Our target is a metalloregulator ArsR/SmtB family transcription factor.

Target sequence: MHEDNKLCGLDPHSDYVELAAEVFSLLADPTRVRVVLSLHRHGELSVGDLADIVGKSASGVSQHLARLRMARVVTTRQDGTRVWYRLADEHVFNLVSEAVKQAEHTVSNGQSPPHHHGSAT

Starting minibinder: MDDEDLEKMNEEELEEFWREFAKRMLKLVERALKESGIKSPVQMLVLFLKLFDEWVDEFEEEFDDEDFERFADIMQRIADYLLKQ

Modelled complex:
Amino acid sequence: MHEDNKLCGLDPHSDYVELAAEVFSLLADPTRVRVVLSLHRHGELSVGDLADIVGKSASGVSQHLARLRMARVVTTRQDGTRVWYRLADEHVFNLVSEAVKQAEHTVSNGQSPPHHHGSAT
Amino acid sequence: MDDEDLEKMNEEELEEFWREFAKRMLKLVERALKESGIKSPVQMLVLFLKLFDEWVDEFEEEFDDEDFERFADIMQRIADYLLKQ
Repeated sequence: MHEDNKLCGLDPHSDYVELAAEVFSLLADPTRVRVVLSLHRHGELSVGDLADIVGKSASGVSQHLARLRMARVVTTRQDGTRVWYRLADEHVFNLVSEAVKQAEHTVSNGQSPPHHHGSAT
Repeated sequence: MDDEDLEKMNEEELEEFWREFAKRMLKLVERALKESGIKSPVQMLVLFLKLFDEWVDEFEEEFDDEDFERFADIMQRIADYLLKQ
């Protein structure tokens, strides 16, 4: 069995294409993008921490977190009555990071390049 | 009835609500799977995500942050259970 079989999920007709499309749909929201970036930066955060960071109500953020949790983008840890959120892995952060990088390149190619963001690795 | 009795009754009622809610959600997911004919684990996850997104919108006015945490926990357990069948 060759290691090349690890790439069969990249087939355009893979069943994972529809699931990947759901991940992109999930990330097509500025608040959820800010949540992903915040969790990457800080590691673990509560609903209250995230609400403060993104400038939304706890109820509004909890709805976004519920969607991210169902999609397995975040995981939770219970500590007494408090729930702590963290990213499940690096994949969703890498997607968000590339999207932000692409957005910065779009502005740069359009007249005013922020030169240092093109190498955020 | 004193405040302690009322608090205890409320906790029991809350636990029963979520137990009945979980049973109802499981039945709704099972029905959707049966009607769709979906058997692939990946396609089941797609269906779960679509259903959950609709239900978050439906419960937006009724659920607070703790309710959504409980809701997500229940739905994740349902998904895990059904994917292991």

Every structure and outcome here is computed, and none is measured.

## Mutant 1

We begin with two binder swaps, Lys50 to Arg and Asp65 to Ala. Lys50, in helix 2, forms a salt bridge with target Glu22, while Asp65, in helix 3, rests against target Ala58.

The calculation favors this mutant, which becomes our baseline. Both contacts survive, so they don't explain the gain, and we can't credit either swap alone.

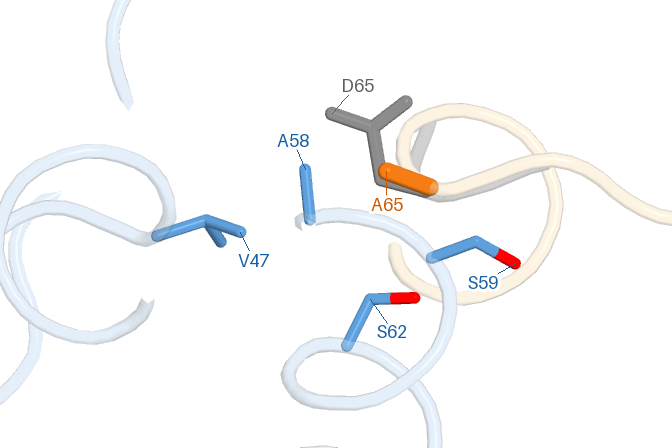
Asp65 to Ala, with the old side chain gray, the new one orange, and target Val47, Ala58, Ser59 and Ser62 blue. Throughout, dashed lines are the polar contacts of just the one model drawn; the text goes by what most predictions agree on, which may be fewer bonds.

## Mutant 2

Next come Val46 to Arg and Asp53 to Asn, both in helix 2. Val46 lies against target Glu18, Leu19 and Glu22, and Asp53 pairs with target Arg67.

This is a far poorer predicted binder. Arg46 bridges to both glutamates but leaves Leu19, and Asn53 keeps only hydrogen bonds to Arg67. The new salt bridges apparently can't repay a lost hydrophobic contact and a lost charge pair.

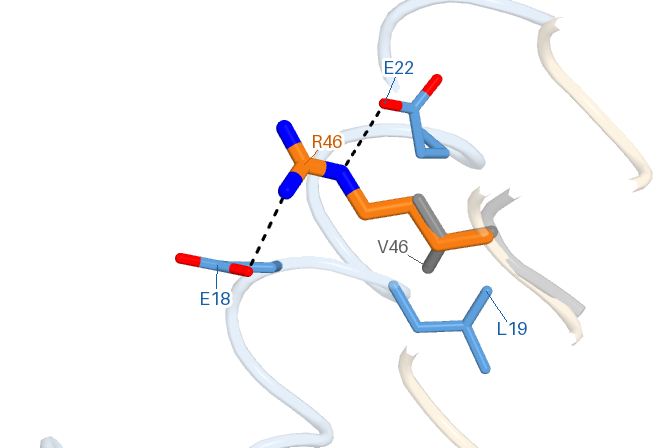
Val46 to Arg, beside target Glu18, Leu19 and Glu22.

## Mutant 3

Now take Leu33 to Lys and Phe68 to Asn. Leu33, in helix 1, has no lasting contact with the target; Phe68, in helix 3, covers target Ser62 and Gln63.

The pair is predicted to be tolerated, and without a gain the baseline stays. Lys33 remains off the interface, while Asn68 gives up Gln63 and hydrogen-bonds to Ser62, perhaps an even trade on this polar surface.

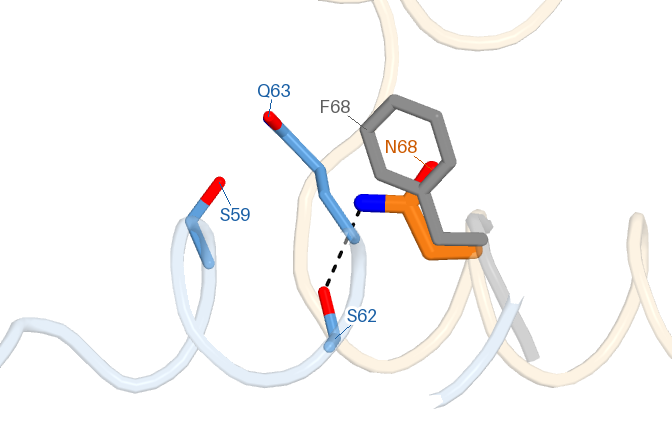
Phe68 to Asn, with target Ser59, Ser62 and Gln63.

## Mutant 4

In helix 2, we have Leu45 to Gln and Phe48 to Ile. Leu45 sits against target Leu19, and Phe48 against target Met70.

By the model, this mutant is about as likely to bind as the baseline, which we keep. Gln45 only grazes Leu19 and Met70, and Ile48 hardly reaches Met70, suggesting that neither original contact is essential.

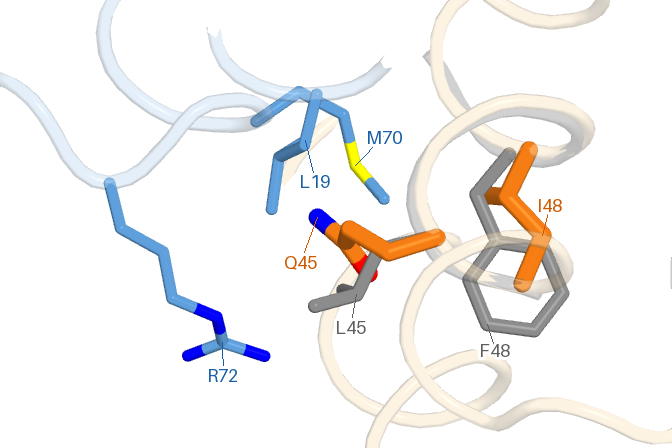
Leu45 to Gln and Phe48 to Ile, with target Leu19, Met70 and Arg72.

## Mutant 5

Consider Asp64 to Leu and Asp80 to Ala. Asp64, in a loop, brushes target Ser59 and Ser62, while Asp80, in helix 3, forms a salt bridge with target Arg72.

The swaps are predicted to impair binding. Neither new side chain holds on to the target. Losing the Arg72 bridge is the likelier cause, though an exposed leucine in the loop may contribute.

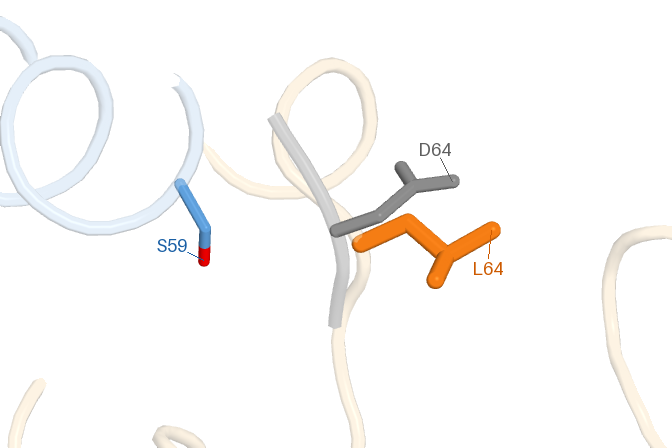
Asp64 to Leu, near target Ser59.

## Mutant 6

Here Asp53 to Asn comes with Ala65 to Pro. Asp53 pairs with target Arg67, and Ala65 touches target Ala58.

The calculation strongly disfavors this mutant. Pro65 still touches Ala58, but Asn53 offers Arg67 only a hydrogen bond, and binder Phe52 loses that arginine. Both mutants carrying Asn53 fall sharply, which points to the missing charge, although neither isolates it.

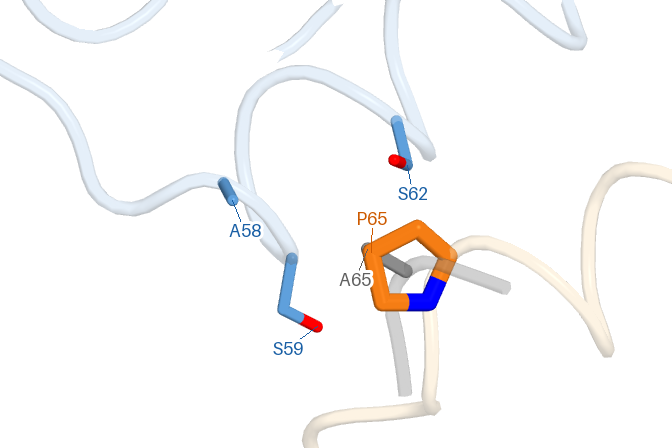
Ala65 to Pro, beside target Ala58, Ser59 and Ser62.

## Mutant 7

Let's turn to Phe48 to Gln and Ala79 to Tyr. Phe48 leans on target Met70, while Ala79, in helix 3, just reaches target Met70 and Arg72.

Predicted binding is about unchanged, and the baseline stands. Gln48 lets go of the target as Tyr79 settles against Met70, so one aromatic ring may be standing in for the other.

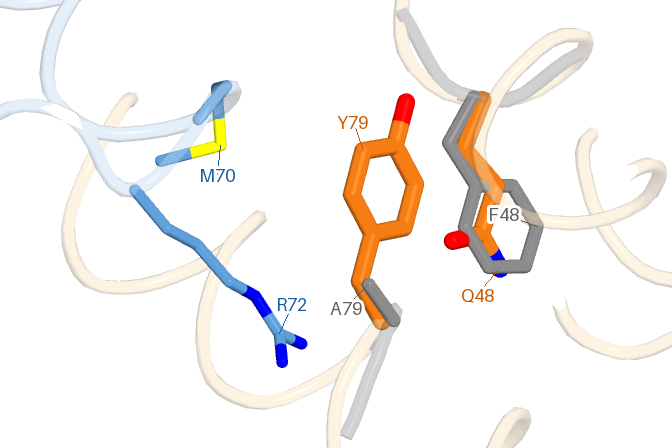
Ala79 to Tyr and Phe48 to Gln, with target Met70 and Arg72.

## Mutant 8

What about Phe52 to Val and Phe68 to Tyr? Phe52, in helix 2, spans target Ala66, Arg67 and Met70, and Phe68 lies over target Ser62 and Gln63.

The calculation has no clear preference, so we keep the baseline. Val52 retains only Met70, while Tyr68 holds both its neighbors. A large ring at position 52 seems dispensable.

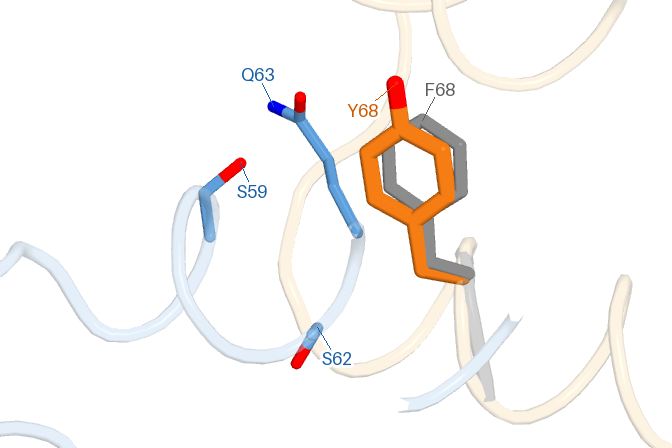
Phe68 to Tyr, near target Ser59, Ser62 and Gln63.

## Mutant 9

Now we have Arg50 to Leu and Asp80 to Asn. Each old residue makes a salt bridge, Arg50 with target Glu22 and Asp80 with target Arg72.

The combination is predicted to be very damaging. Leu50 still touches Glu22, and Asn80 hydrogen-bonds to Arg72, but both charge pairs are gone. Contact alone probably can't replace complementary charge, though we can't divide the cost between the sites.

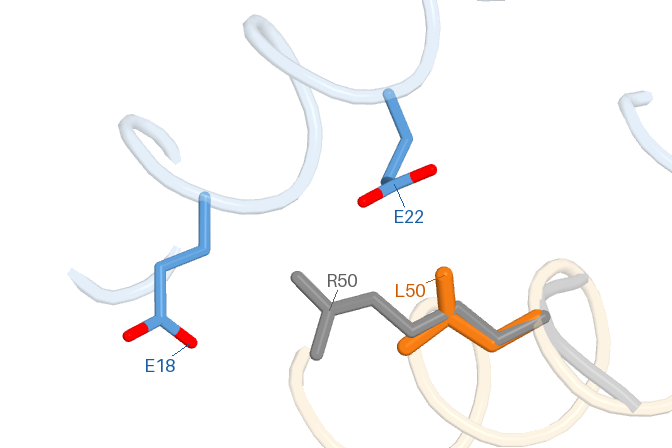
Arg50 to Leu, with target Glu18 and Glu22.

## Mutant 10

Two neighbors in helix 3 change, Ala72 to Phe and Asp73 to Ile. Ala72 fits against target Ala66, and Asp73 pairs with target Arg69.

By the model, this mutant is less likely to bind. Phe72 spreads across target Ala66, Arg69 and Met70, and Ile73 disengages. Binder Glu69 takes up a bridge to Arg69, but contacts with target Ala58, Ser62 and Gln63 are lost. The bulky ring may shift the binder, compounding the loss of Asp73.

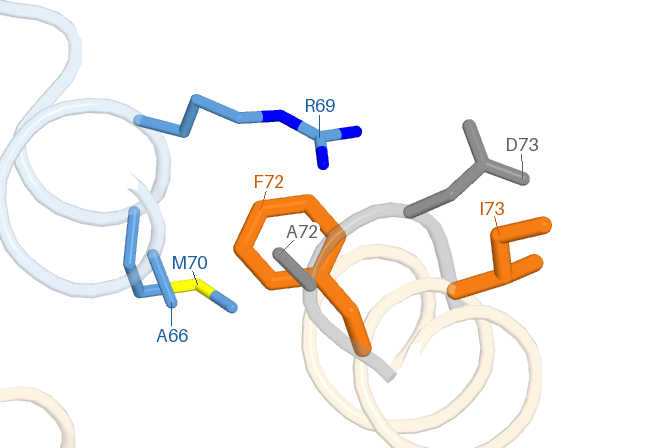
Ala72 to Phe and Asp73 to Ile, with target Ala66, Arg69 and Met70.

## Mutant 11

Next are Leu49 to Tyr and Asp64 to Thr. Leu49, in helix 2, nestles against target Met70 and Ala71, while Asp64 skims target Ser59 and Ser62.

We get a poorer predicted binder. Tyr49 keeps both partners and adds target Leu19, and Thr64 makes no lasting contact. Tyrosine may be too large or polar for this hydrophobic patch, but both mutants lacking Asp64 fare worse, so the loop could matter too.

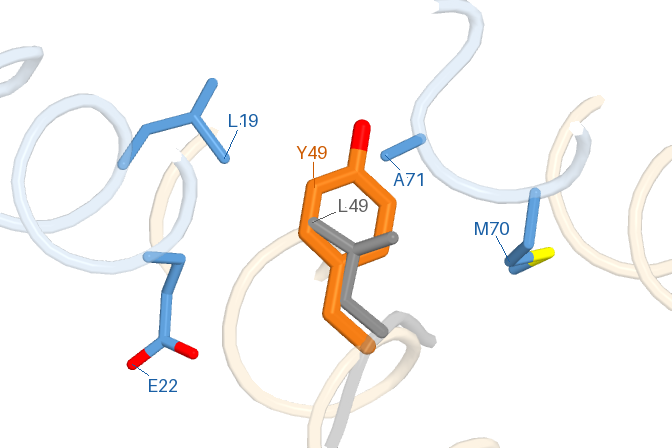
Leu49 to Tyr, among target Leu19, Glu22, Met70 and Ala71.

## Mutant 12

Back in helix 3, take Glu69 to Val and Gln76 to Tyr. Binder Glu69 touches target Val83 and hydrogen-bonds to target Tyr85; Gln76 hydrogen-bonds to target Arg69.

This mutant is disfavored by the calculation. Val69 makes only glancing contacts, and Tyr76 lies against target Arg69 and Arg72. Both side-chain hydrogen bonds disappear, which plausibly outweighs the new packing.

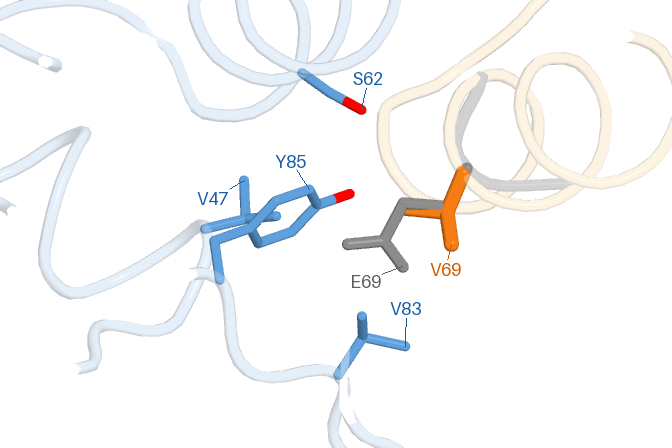
Glu69 to Val, with target Val47, Ser62, Val83 and Tyr85.

## Mutant 13

Here we pair Val46 to Lys with Gln76 to Glu. Recall that Val46 meets target Glu18, Leu19 and Glu22, and Gln76 hydrogen-bonds to target Arg69.

Together they are predicted to impair binding. Each gains a salt bridge, Lys46 with Glu18 and Glu76 with Arg69. But lysine, like arginine before it, abandons Leu19, so that hydrophobic contact may be worth more than added charge.

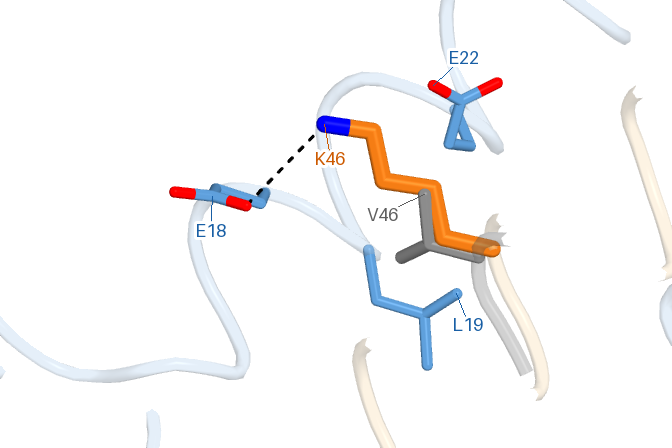
Val46 to Lys, beside target Glu18, Leu19 and Glu22.

## Mutant 14

Now look at Phe68 to Trp and Glu69 to Arg. Phe68 covers target Ser62 and Gln63, and Glu69 reaches Val83 and Tyr85 on a target strand.

These swaps are predicted to be tolerated, leaving the baseline in place. Trp68 keeps the same partners, and the new arginine touches Val83 without bonding to Tyr85. Since the shorter valine loosened that contact, reach may matter more here than the hydrogen bond.

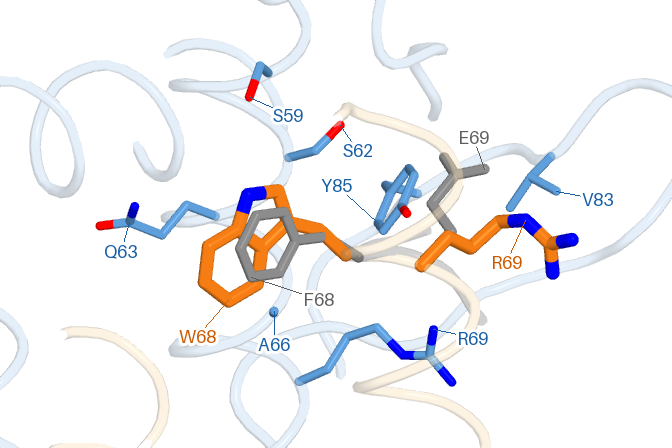
Phe68 to Trp and Glu69 to Arg, with target residues including Ser62, Gln63, Val83 and Tyr85.

## Mutant 15

We move to Leu49 to Ile and Ala79 to Thr. Leu49 rests on target Met70 and Ala71, and Ala79 lightly brushes target Met70 and Arg72.

The pair is predicted to be advantageous and joins the baseline. Ile49 keeps both contacts, and Thr79 hydrogen-bonds to Arg72, while binder Phe48 eases off Met70. The gain could come from the new bond, isoleucine's shape, or both.

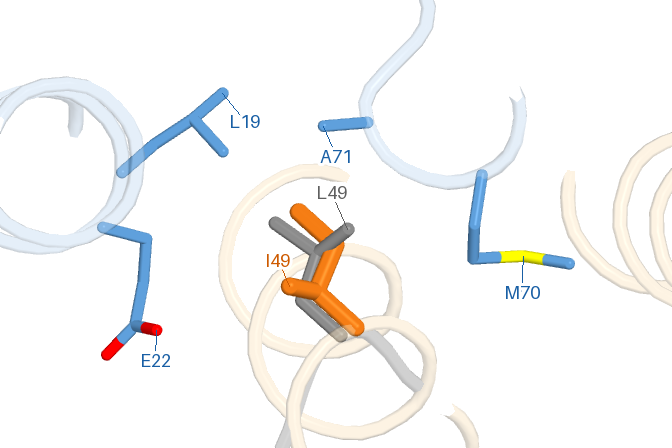
Leu49 to Ile, among target Leu19, Glu22, Met70 and Ala71.

## Mutant 16

In helix 2, consider Val42 to Ala and Phe52 to Asn. Val42 touches target Asp15, Tyr16 and Leu19, and Phe52 covers target Ala66, Arg67 and Met70.

This is a better predicted binder, and it becomes the baseline. Ala42 keeps only Tyr16. Asn52 stays against Met70 and hydrogen-bonds to the backbone of Ala66, while binder Glu60, Gln76 and Thr79 gain packing contacts. Smaller side chains may let the helices settle closer, though neither swap is tested alone.

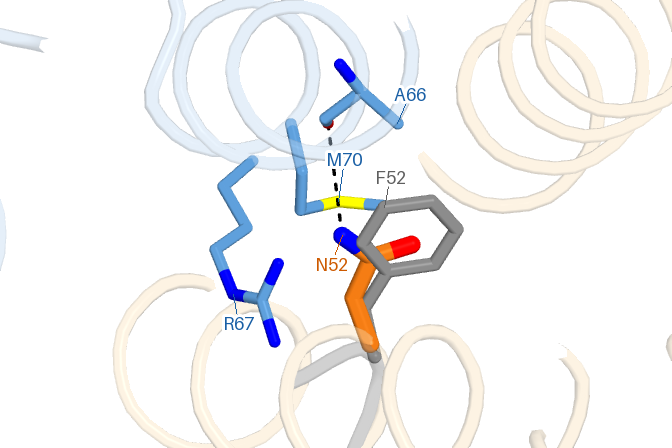
Phe52 to Asn, with target Ala66, Arg67 and Met70.

## Mutant 17

Now come Ser40 to Gly and Phe48 to Asp. Ser40, in a loop, grazes target Asp15, and Phe48 by now only skims target Met70.

By the model, this mutant is far less likely to bind. Gly40 loses touch with the target, and Asp48 still skims Met70. Nearby, binder Ile49 loses Met70, and Asn52 its bond to target Ala66. Since Ile and Gln were tolerated at position 48, a charge beside this hydrophobic patch may be the trouble, though glycine could also loosen the loop.

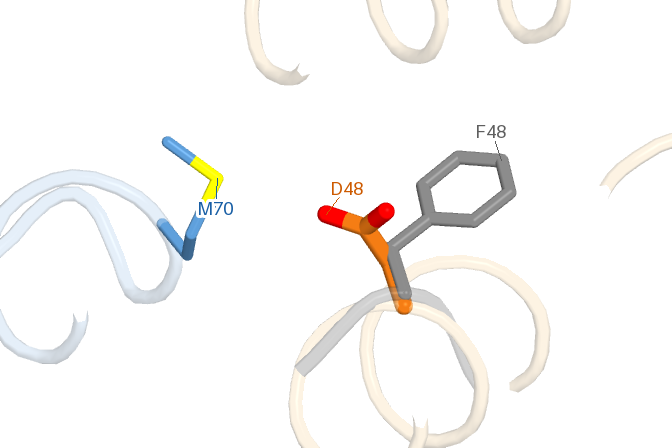
Phe48 to Asp, near target Met70.

## What this target wants

The best design is mutant 16, a far better predicted binder than the start. It carries Val42 to Ala, Leu49 to Ile, Lys50 to Arg, Phe52 to Asn, Asp65 to Ala and Ala79 to Thr.

Final sequence: MDDEDLEKMNEEELEEFWREFAKRMLKLVERALKESGIKSPAQMLVLFIRLNDEWVDEFEEEFDAEDFERFADIMQRITDYLLKQ

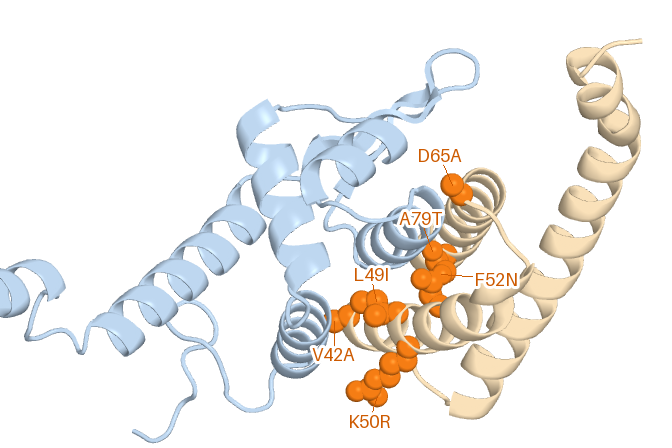
The final complex, with the target pale blue, the binder pale orange, and side chains that differ from the start as orange spheres.

Because the swaps come in pairs, lessons about single positions remain inferences. The predictions favor complementary charges along binder helices 2 and 3: Arg50 facing target Glu18 and Glu22, and Asp53, Asp73 and Asp80 facing target Arg67, Arg69 and Arg72, respectively. Binder Asp57, never varied, also pairs with Arg67.

They also favor modest hydrophobic side chains, with Val46 on target Leu19, Ile49 on target Met70 and Ala71, and Ala72 on target Ala66. Alanine suffices at binder positions 42 and 65, and Asn52, Gln76 and Thr79 supply hydrogen bonds. Position 68 accepts aromatic rings or asparagine, and position 69 seems to suit a long side chain.

The calculations advise against neutralizing the binder's salt bridges, putting charge at position 46 or 48, or crowding position 49 or 72 with an aromatic ring.